User: The target is a pyridoxamine 5'-phosphate oxidase family protein from Streptosporangiales.

Target sequence: MTSELEPLDPGTCLALLQDVPVGRIAWAGQDGTVTVLPVNFAMDGDALVFMTAPGAKLDAVRGGRPLTFEADDLEPALRTAWSVLLTGPAEVVTDPAETERLGALPLAPWARPAGARFVRLTPHKITGRRIPLHPGGVTSERVDPPDDPG

Starting nanobody, numbered sequentially along the chain: QVQLVESGGGLVQAGGSLRLSCAASERISDFYYMGWFRQAPGKEREFVAAIMVVDGGTDYADSVKGRFTISRDNNKNTISLQMNSLKPEDTAVYYCAAKERYDKQQGTPRLLHWGQGTQVTVSS

Folding the sequences together gives this model.
Amino acid sequence: MTSELEPLDPGTCLALLQDVPVGRIAWAGQDGTVTVLPVNFAMDGDALVFMTAPGAKLDAVRGGRPLTFEADDLEPALRTAWSVLLTGPAEVVTDPAETERLGALPLAPWARPAGARFVRLTPHKITGRRIPLHPGGVTSERVDPPDDPG
Amino acid sequence: QVQLVESGGGLVQAGGSLRLSCAASERISDFYYMGWFRQAPGKEREFVAAIMVVDGGTDYADSVKGRFTISRDNNKNTISLQMNSLKPEDTAVYYCAAKERYDKQQGTPRLLHWGQGTQVTVSS
């Protein structure tokens, strides 16, 4: 079967997240609008971890709103992409021992602003798809640029 | 340094079969994907087949689907391309490619590595 979108199992989805540094966190406000913001993240087992300073992300977590996380990767050489969605409860990490342990995660230095807190999202729902880029298109790999002294 | 070495190319009559192999200097599990590309004279290099290492998922160019099969052998640290029902249009240099996994600790881009290529010639 040559479906346009190939579903990926949750284990594959979690493994794919190890291969990208940035995703997006989304939540619905009380007025029904949806906020989407980028985050650098790392995995703590199956849980997704990011840092955020005081602001809208932290307020949403403390308000008990479920969060959705999305990450994707495009590989034009293979004419393919994937996307992964995680939805579940998120919590601000307050325990000092947990804060210290999570500090060892490979989060980018620029993702650690002053006053930031760790947020841990526990995925209750994980979905993913393999996505074709172009049916019938031609894929080319860019070779080394020509030597051009300029 | 990642090294990829192709083998199995040659001359074959139309309708025949060949099996290409690519030996990697690193474990296959250390890559994000591995695959095959080809370049015929006067044409740009084009995608043939790939395997995503994490789940073994495969993808094929439309022109080879149903005739070519990509596979891996983790014990031999190789990927292979079984090419059946070959046509003169399949004549090309075939290249093995492998893309590194993202290293969150280093934050470095995933590099794409290429083999030296192996010639496949399909005669009428």
């Amino acid at each position: 079967m040559t479906s346009e979108l190939e579903p990926l199992d949750p284990g594959t989805c979690l493994a794919l997240l190890q291969d990208v540094p940035v995703g997006r966190i989304a939540w619905a406000g009380q007025d029904g609008t949806v906020t989407v913001l980028p985050v650098n993240f790392a995995m703590d087992g199956d849980a997704l971890v990011f840092m955020t300073a005081p602001g809208a992300k932290l307020d949403a977590v403390r308000g008990g709103r479920p969060l959705t996380f999305e990450a994707d990767d495009l590989e034009p050489a293979l004419r393919t992409a994937w996307s992964v969605l995680l939805t579940g409860p998120a919590e601000v990490v307050t325990d000092p021992a947990e804060t210290e342990r999570l500090g060892a995660l490979p989060l980018a230095p620029w993702a650690r602003p002053a006053g930031a807190r760790f947020v841990r999202l526990t995925p209750h729902k994980i979905t993913g798809r393999r996505i074709p880029l172009h049916p019938g298109g031609v894929t080319s790999e860019r070779v080394d640029p020509p030597d051009d002294p300029g | 340094q990642v090294q990829l070495v192709e083998s199995g190319g040659g001359l074959v009559q139309a309708g025949g079969s060949l099996r290409l192999s690519c030996a990697a200097s690193e474990r296959i599990s250390d890559f994000y994907y591995m695959g095959w590309f080809r370049q015929a004279p006067g044409k740009e290099r084009e995608f043939v087949a790939a395997i995503m290492v994490v789940d073994g998922g495969t993808d094929y160019a439309d022109s080879v689907k149903g005739r070519f099969t990509i596979s891996r052998d983790n014990n031999k640290n190789t990927i292979s391309l079984q090419m059946n029902s070959l046509k003169p249009e399949d004549t090309a240099v075939y290249y093995c490619a492998a893309k590194e996994r993202y290293d969150k600790q280093q934050g470095t881009p995933r590099l794409l590595h290429w083999g030296q290529g192996t010639q496949v010639t399909v005669s009428s």

Reply: All structures and binding effects here are computed predictions, not measurements.

User: What do Y33D and R101T do to the nanobody?

Reply: This mutant is predicted to bind far worse. Originally, Tyr33 in CDR1 lies against target Glu75 and Leu78, while Arg101 in CDR3 forms a salt bridge with target Asp19. The mutant has no reliable pose, and losing either set of contacts could be responsible.

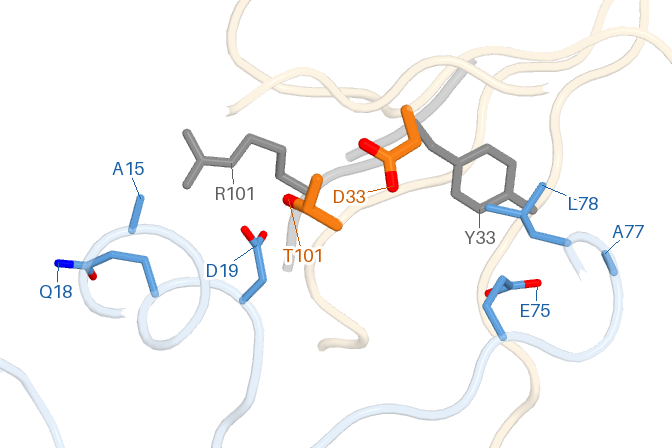
Y33D and R101T, overlaid on the earlier pose near target Asp19, Glu75 and Leu78, with old side chains gray, new ones orange and target residues blue. In every panel, a dashed line is a polar contact in that particular model; the text goes by what most predictions agree on, which may be fewer bonds.

User: What about Y33F, R110E and L112F?

Reply: The predicted effect is negative. In a shifted pose, Phe33 keeps the tyrosine's packing and adds target Thr80, and Phe112 in CDR3 reaches target Ala77 and Leu78. However, Glu110 replaces a salt bridge to target Asp73 with neighboring negative charges, a plausible cost.

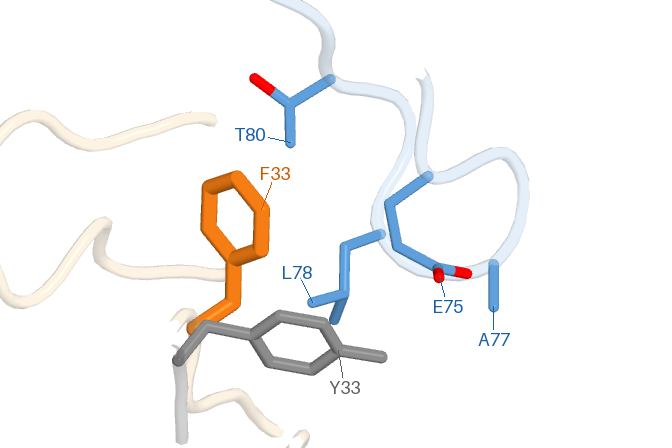
Y33F beside target Glu75, Ala77, Leu78 and Thr80.

User: How do K99L and K104L, both in CDR3, fare?

Reply: Predicted binding is essentially unchanged. Leu99 trades a salt bridge with target Glu75 for added contact with target Leu78. Leu104 stays against target Pro106 but cannot supply lysine's hydrogen bonds to the target backbone at Val20 and Phe41. Gains and losses may cancel, and the starting design remains the baseline.

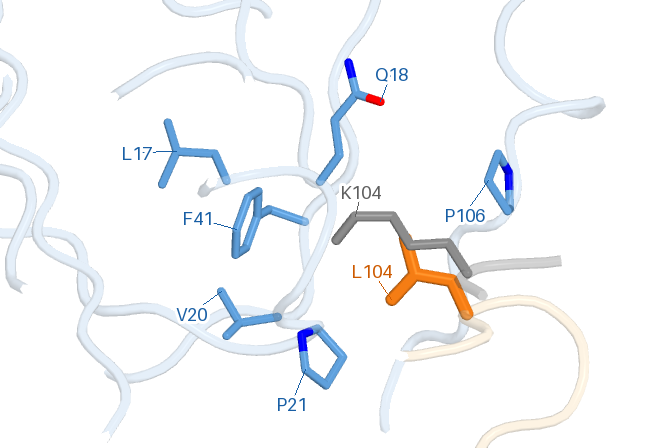
K104L among target Val20, Pro21, Phe41 and Pro106.

User: And Y102F with K104Y?

Reply: The pair is predicted to bind worse. Phe102 preserves the contacts with target Asp19 and Pro21. Tyr104 hydrogen-bonds to the target backbone at Leu17 and Val20 but misses Phe41, and binder Gln105 leaves target Pro106. A ring may fit poorly at 104, though neither mutation is tested alone.

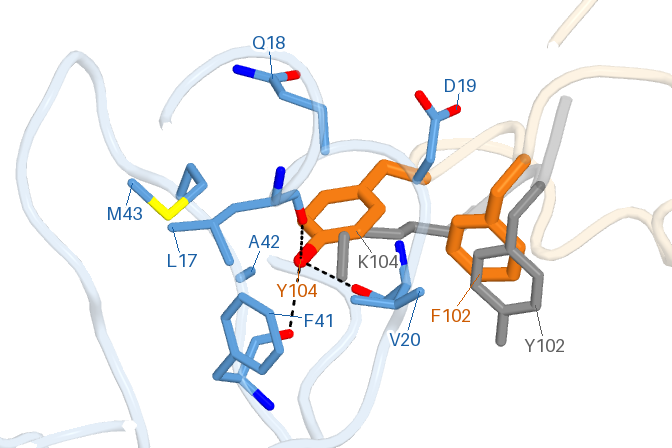
K104Y and Y102F with target Leu17, Asp19, Val20 and Phe41.

User: What happens with K104M and L112K?

Reply: Their predicted effect is negative. Met104 touches target Pro21 and Pro106 but has no side-chain donor to replace lysine's bonds to the target backbone. Lys112, where leucine had no lasting contact, only grazes target Ala77 and probably offers little compensation.

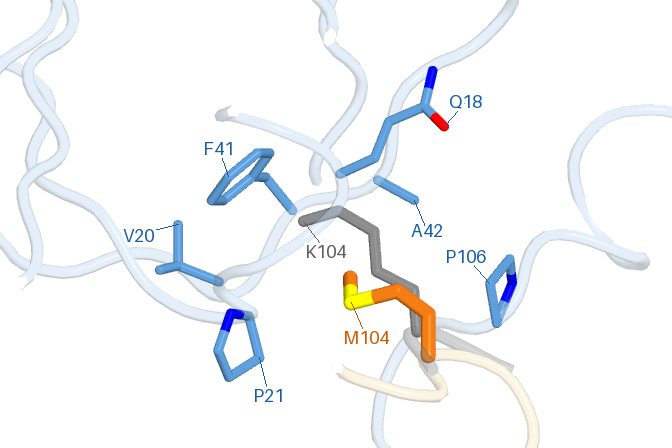
K104M near target Val20, Pro21, Phe41 and Pro106, with the old binder overlaid on the new pose.

User: What comes of Y32I and K99V?

Reply: This mutant is predicted to bind better and becomes the baseline. Ile32 in CDR1 stays against target Asp19 but gives up hydrogen bonds to target Asp73 and Trp82, which binder Tyr33 takes over. Val99 loses the salt bridge to target Glu75, yet still touches it and adds Leu78. A small nonpolar side chain plausibly suits that leucine, though the two mutations' contributions cannot be separated.

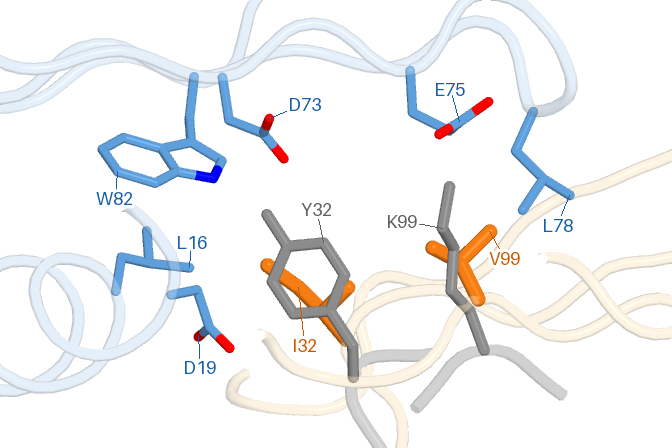
Y32I and K99V with target Asp19, Asp73, Glu75, Leu78 and Trp82.

User: On that baseline, what do K104H and R110P do?

Reply: They make no clear difference to predicted binding and are not kept. His104 bonds to the target backbone at Gln18 instead of Leu17, Val20 and Phe41, while Pro110 drops salt bridges to target Asp73 and Glu75. The contacts do not explain why these losses are tolerated.

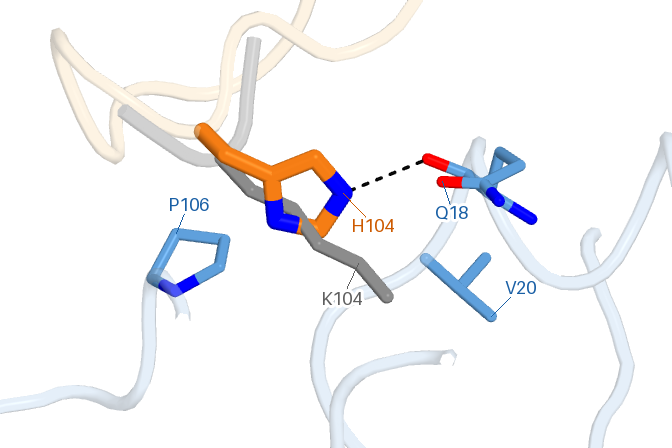
K104H near target Gln18, Val20 and Pro106, with the old binder overlaid on the new pose.

User: How about D55F, V99P and Y102N?

Reply: The predicted effect is strongly negative, and no dependable pose emerges. Phe55 in CDR2 cannot form aspartate's salt bridge to target Arg130, Asn102 lacks the ring that rested on target Asp19 and Pro21, and Pro99 may distort CDR3. Any of these could contribute.

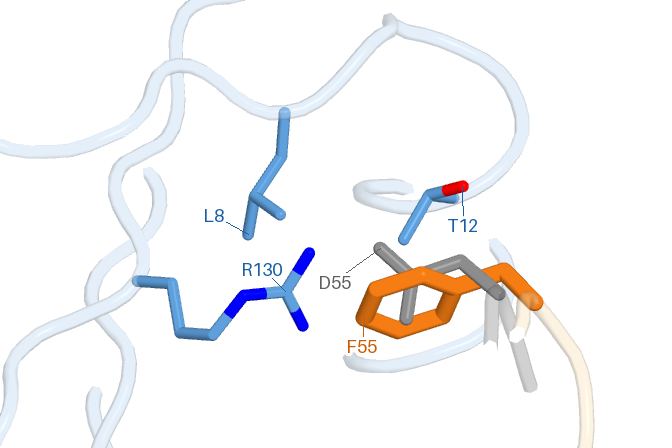
D55F, overlaid on the earlier pose, with target Leu8, Thr12 and Arg130.

User: And G57D together with Y102W?

Reply: This pair is predicted to bind far worse. In the baseline, Gly57 in CDR2 just brushes target Arg130, and Tyr102 sits against target Asp19 and Pro21. Lost glycine flexibility or tryptophan's bulk might disrupt the fit, but the mutant's placement is too uncertain to tell.

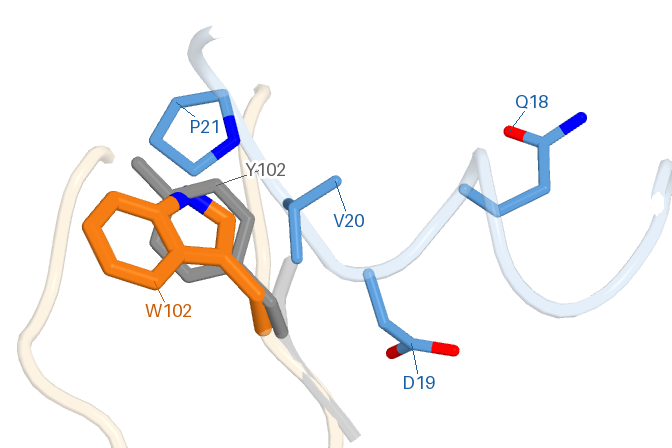
Y102W beside target Gln18, Asp19, Val20 and Pro21.

User: What if Y102W comes with I32D and A50E?

Reply: Again the predicted effect is large and negative. Asp32 brings a negative charge near target Asp19 and Asp73, probably repelling them, and Trp102 loses the backbone hydrogen bond to target Asp19. Glu50 in CDR2 exchanges alanine's contact with target Leu78 for Thr80 and pairs with target Arg130, but binder Asp55 loses its own bridge to that arginine.

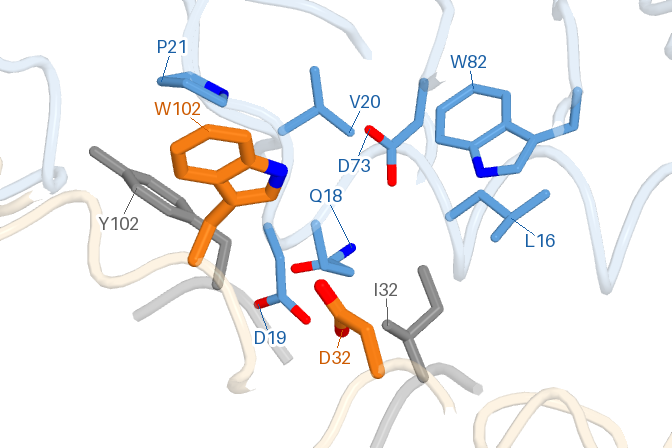
Y102W and I32D with target Asp19, Pro21, Asp73 and Trp82.

User: What do A50Y and K104R give?

Reply: The predicted effect is positive, so both join the baseline. Tyr50 keeps the contact with target Leu78 and extends to Thr80, adding packing and a hydrogen bond. Arg104 retains the bonds to the target backbone at Leu17, Val20 and Phe41, and now leans on Phe41 too. Both side chains combine contact surface with hydrogen bonding, which may outweigh binder Tyr33 losing its bonds to target Asp73 and Trp82.

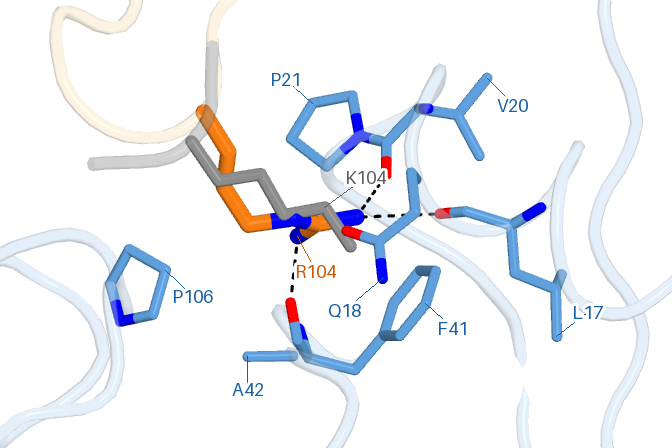
K104R among target Leu17, Val20, Phe41 and Pro106.

User: How does the combination of I32F, Y50F and L111I compare?

Reply: It is predicted to bind far worse. Phe32 touches target Leu16 and Asp19 as isoleucine did, and CDR3 position 111 has no stable target contact either way. Phe50 keeps its packing but lacks the hydroxyl that bonded to target Thr80, while binder Met52 moves from target Trp82 to Arg130. The missing bond is a suspect, but these modest changes do not fully explain so large a drop.

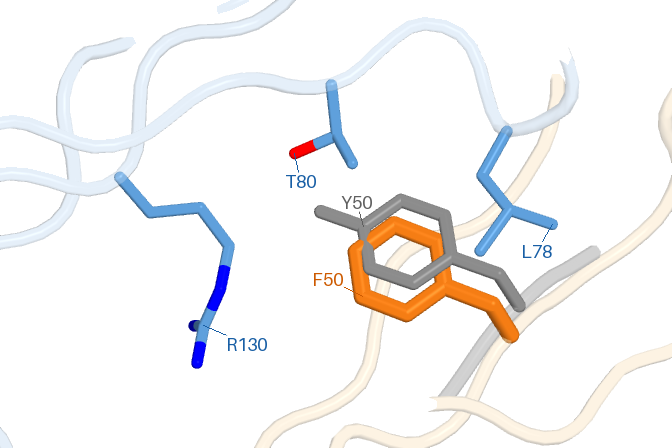
Y50F with target Leu78, Thr80 and Arg130.

User: What about Y33W and Y102P?

Reply: Binding is predicted to be worse. Trp33 gains a hydrogen bond to target Glu75, but Pro102 only skims target Asp19, losing tyrosine's backbone bond there and its contact with target Pro21. The pose moves, and framework residues Phe37 and Phe47 part from target Leu78 and Arg79, respectively, suggesting a wider disturbance.

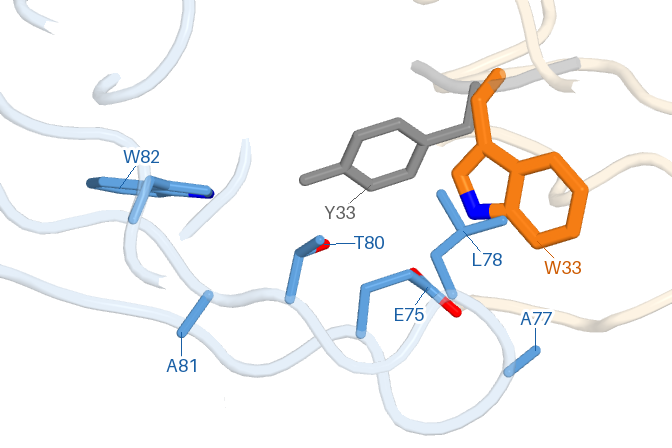
Y33W beside target Glu75, Ala77, Leu78 and Thr80.

User: And Y33I with M52W?

Reply: These have a negative predicted effect. Trp52 in CDR2 keeps methionine's contacts with target Leu16 and Trp82 and adds Thr80 and Arg130. Ile33, however, retains only target Leu78, losing Glu75 and Thr80, and binder Phe47 leaves Leu78 as the pose shifts. The extra bulk at 52 apparently does not make up for this.

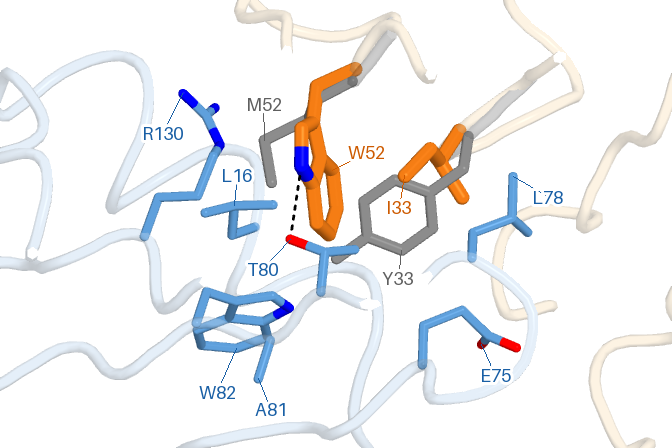
M52W and Y33I with target Leu16, Glu75, Leu78, Thr80, Trp82 and Arg130.

User: What do D59G and H113N do?

Reply: The predicted effect is about neutral, and the baseline stands. Asp59 in CDR2 has only a glancing contact with target Pro132, which glycine loses, and neither residue at CDR3 position 113 engages the target steadily. Binder Arg110 loses its bridge to target Glu75, apparently at little cost.

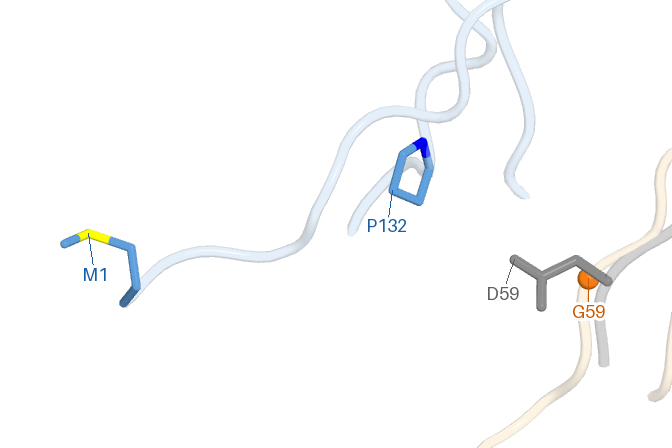
D59G with target Met1 and Pro132.

User: How do V53I, V54I and R110G fare?

Reply: The mutant is predicted to bind better, and all three are kept. In CDR2, Val54 touched only target Leu16, whereas Ile54 also covers Thr12 and Ala15 on the same helix. Position 53 still makes no lasting contact. Gly110 gives up the bridges to target Asp73 and Glu75, and binder Met52 leaves target Trp82. Broader nonpolar packing on the helix is a plausible source of the gain, though no mutant isolates it.

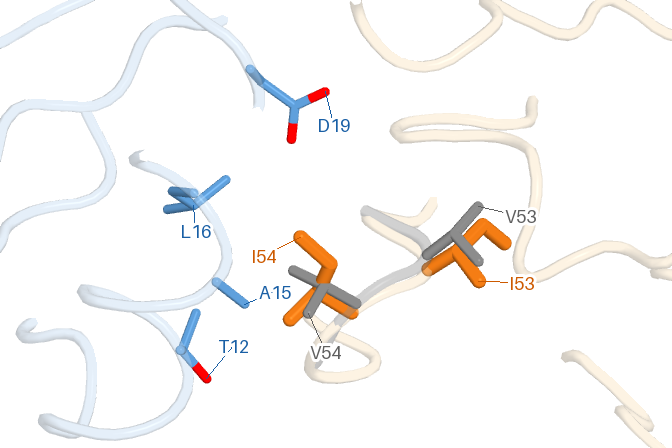
V54I and V53I with target Thr12, Ala15, Leu16 and Asp19.

User: Which design is best overall?

Reply: The one carrying Y32I, A50Y, V53I, V54I, K99V, K104R and R110G. It is predicted to bind far better than the start, with a confidently modelled interface.

Final sequence: QVQLVESGGGLVQAGGSLRLSCAASERISDFIYMGWFRQAPGKEREFVAYIMIIDGGTDYADSVKGRFTISRDNNKNTISLQMNSLKPEDTAVYYCAAVERYDRQQGTPGLLHWGQGTQVTVSS

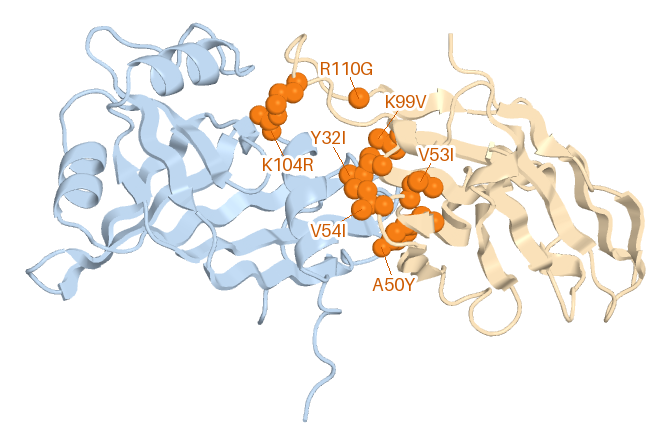
The whole final complex, with the target pale blue, the binder pale orange and side chains that differ from the start as orange spheres.

User: What does this target want from a binder?

Reply: The predictions favor nonpolar and aromatic packing on two patches. Binder Ile32, Met52 and Ile54 cover the target helix around Leu16, while binder Tyr33, Phe37, Phe47 and Tyr50 surround target Leu78, with a small nonpolar Val99 nearby.

They also favor particular polar partners: a hydroxyl-bearing ring at binder position 50 for target Thr80, and a long hydrogen-bond donor such as arginine at 104 for the target backbone at Leu17, Val20 and Phe41. Binder Asp55 pairs with target Arg130, and binder Arg101 and Tyr102 hold target Asp19. The salt bridges from binder positions 99 and 110 appear dispensable.

The predictions argue against acidic residues at binder positions 32 and 110, near the target's aspartates. Every mutant replacing Tyr33 or Tyr102 is also predicted to bind worse, even with another aromatic ring. Since the mutations always come in groups, these preferences are inferences, but the predictions favor leaving both tyrosines in place.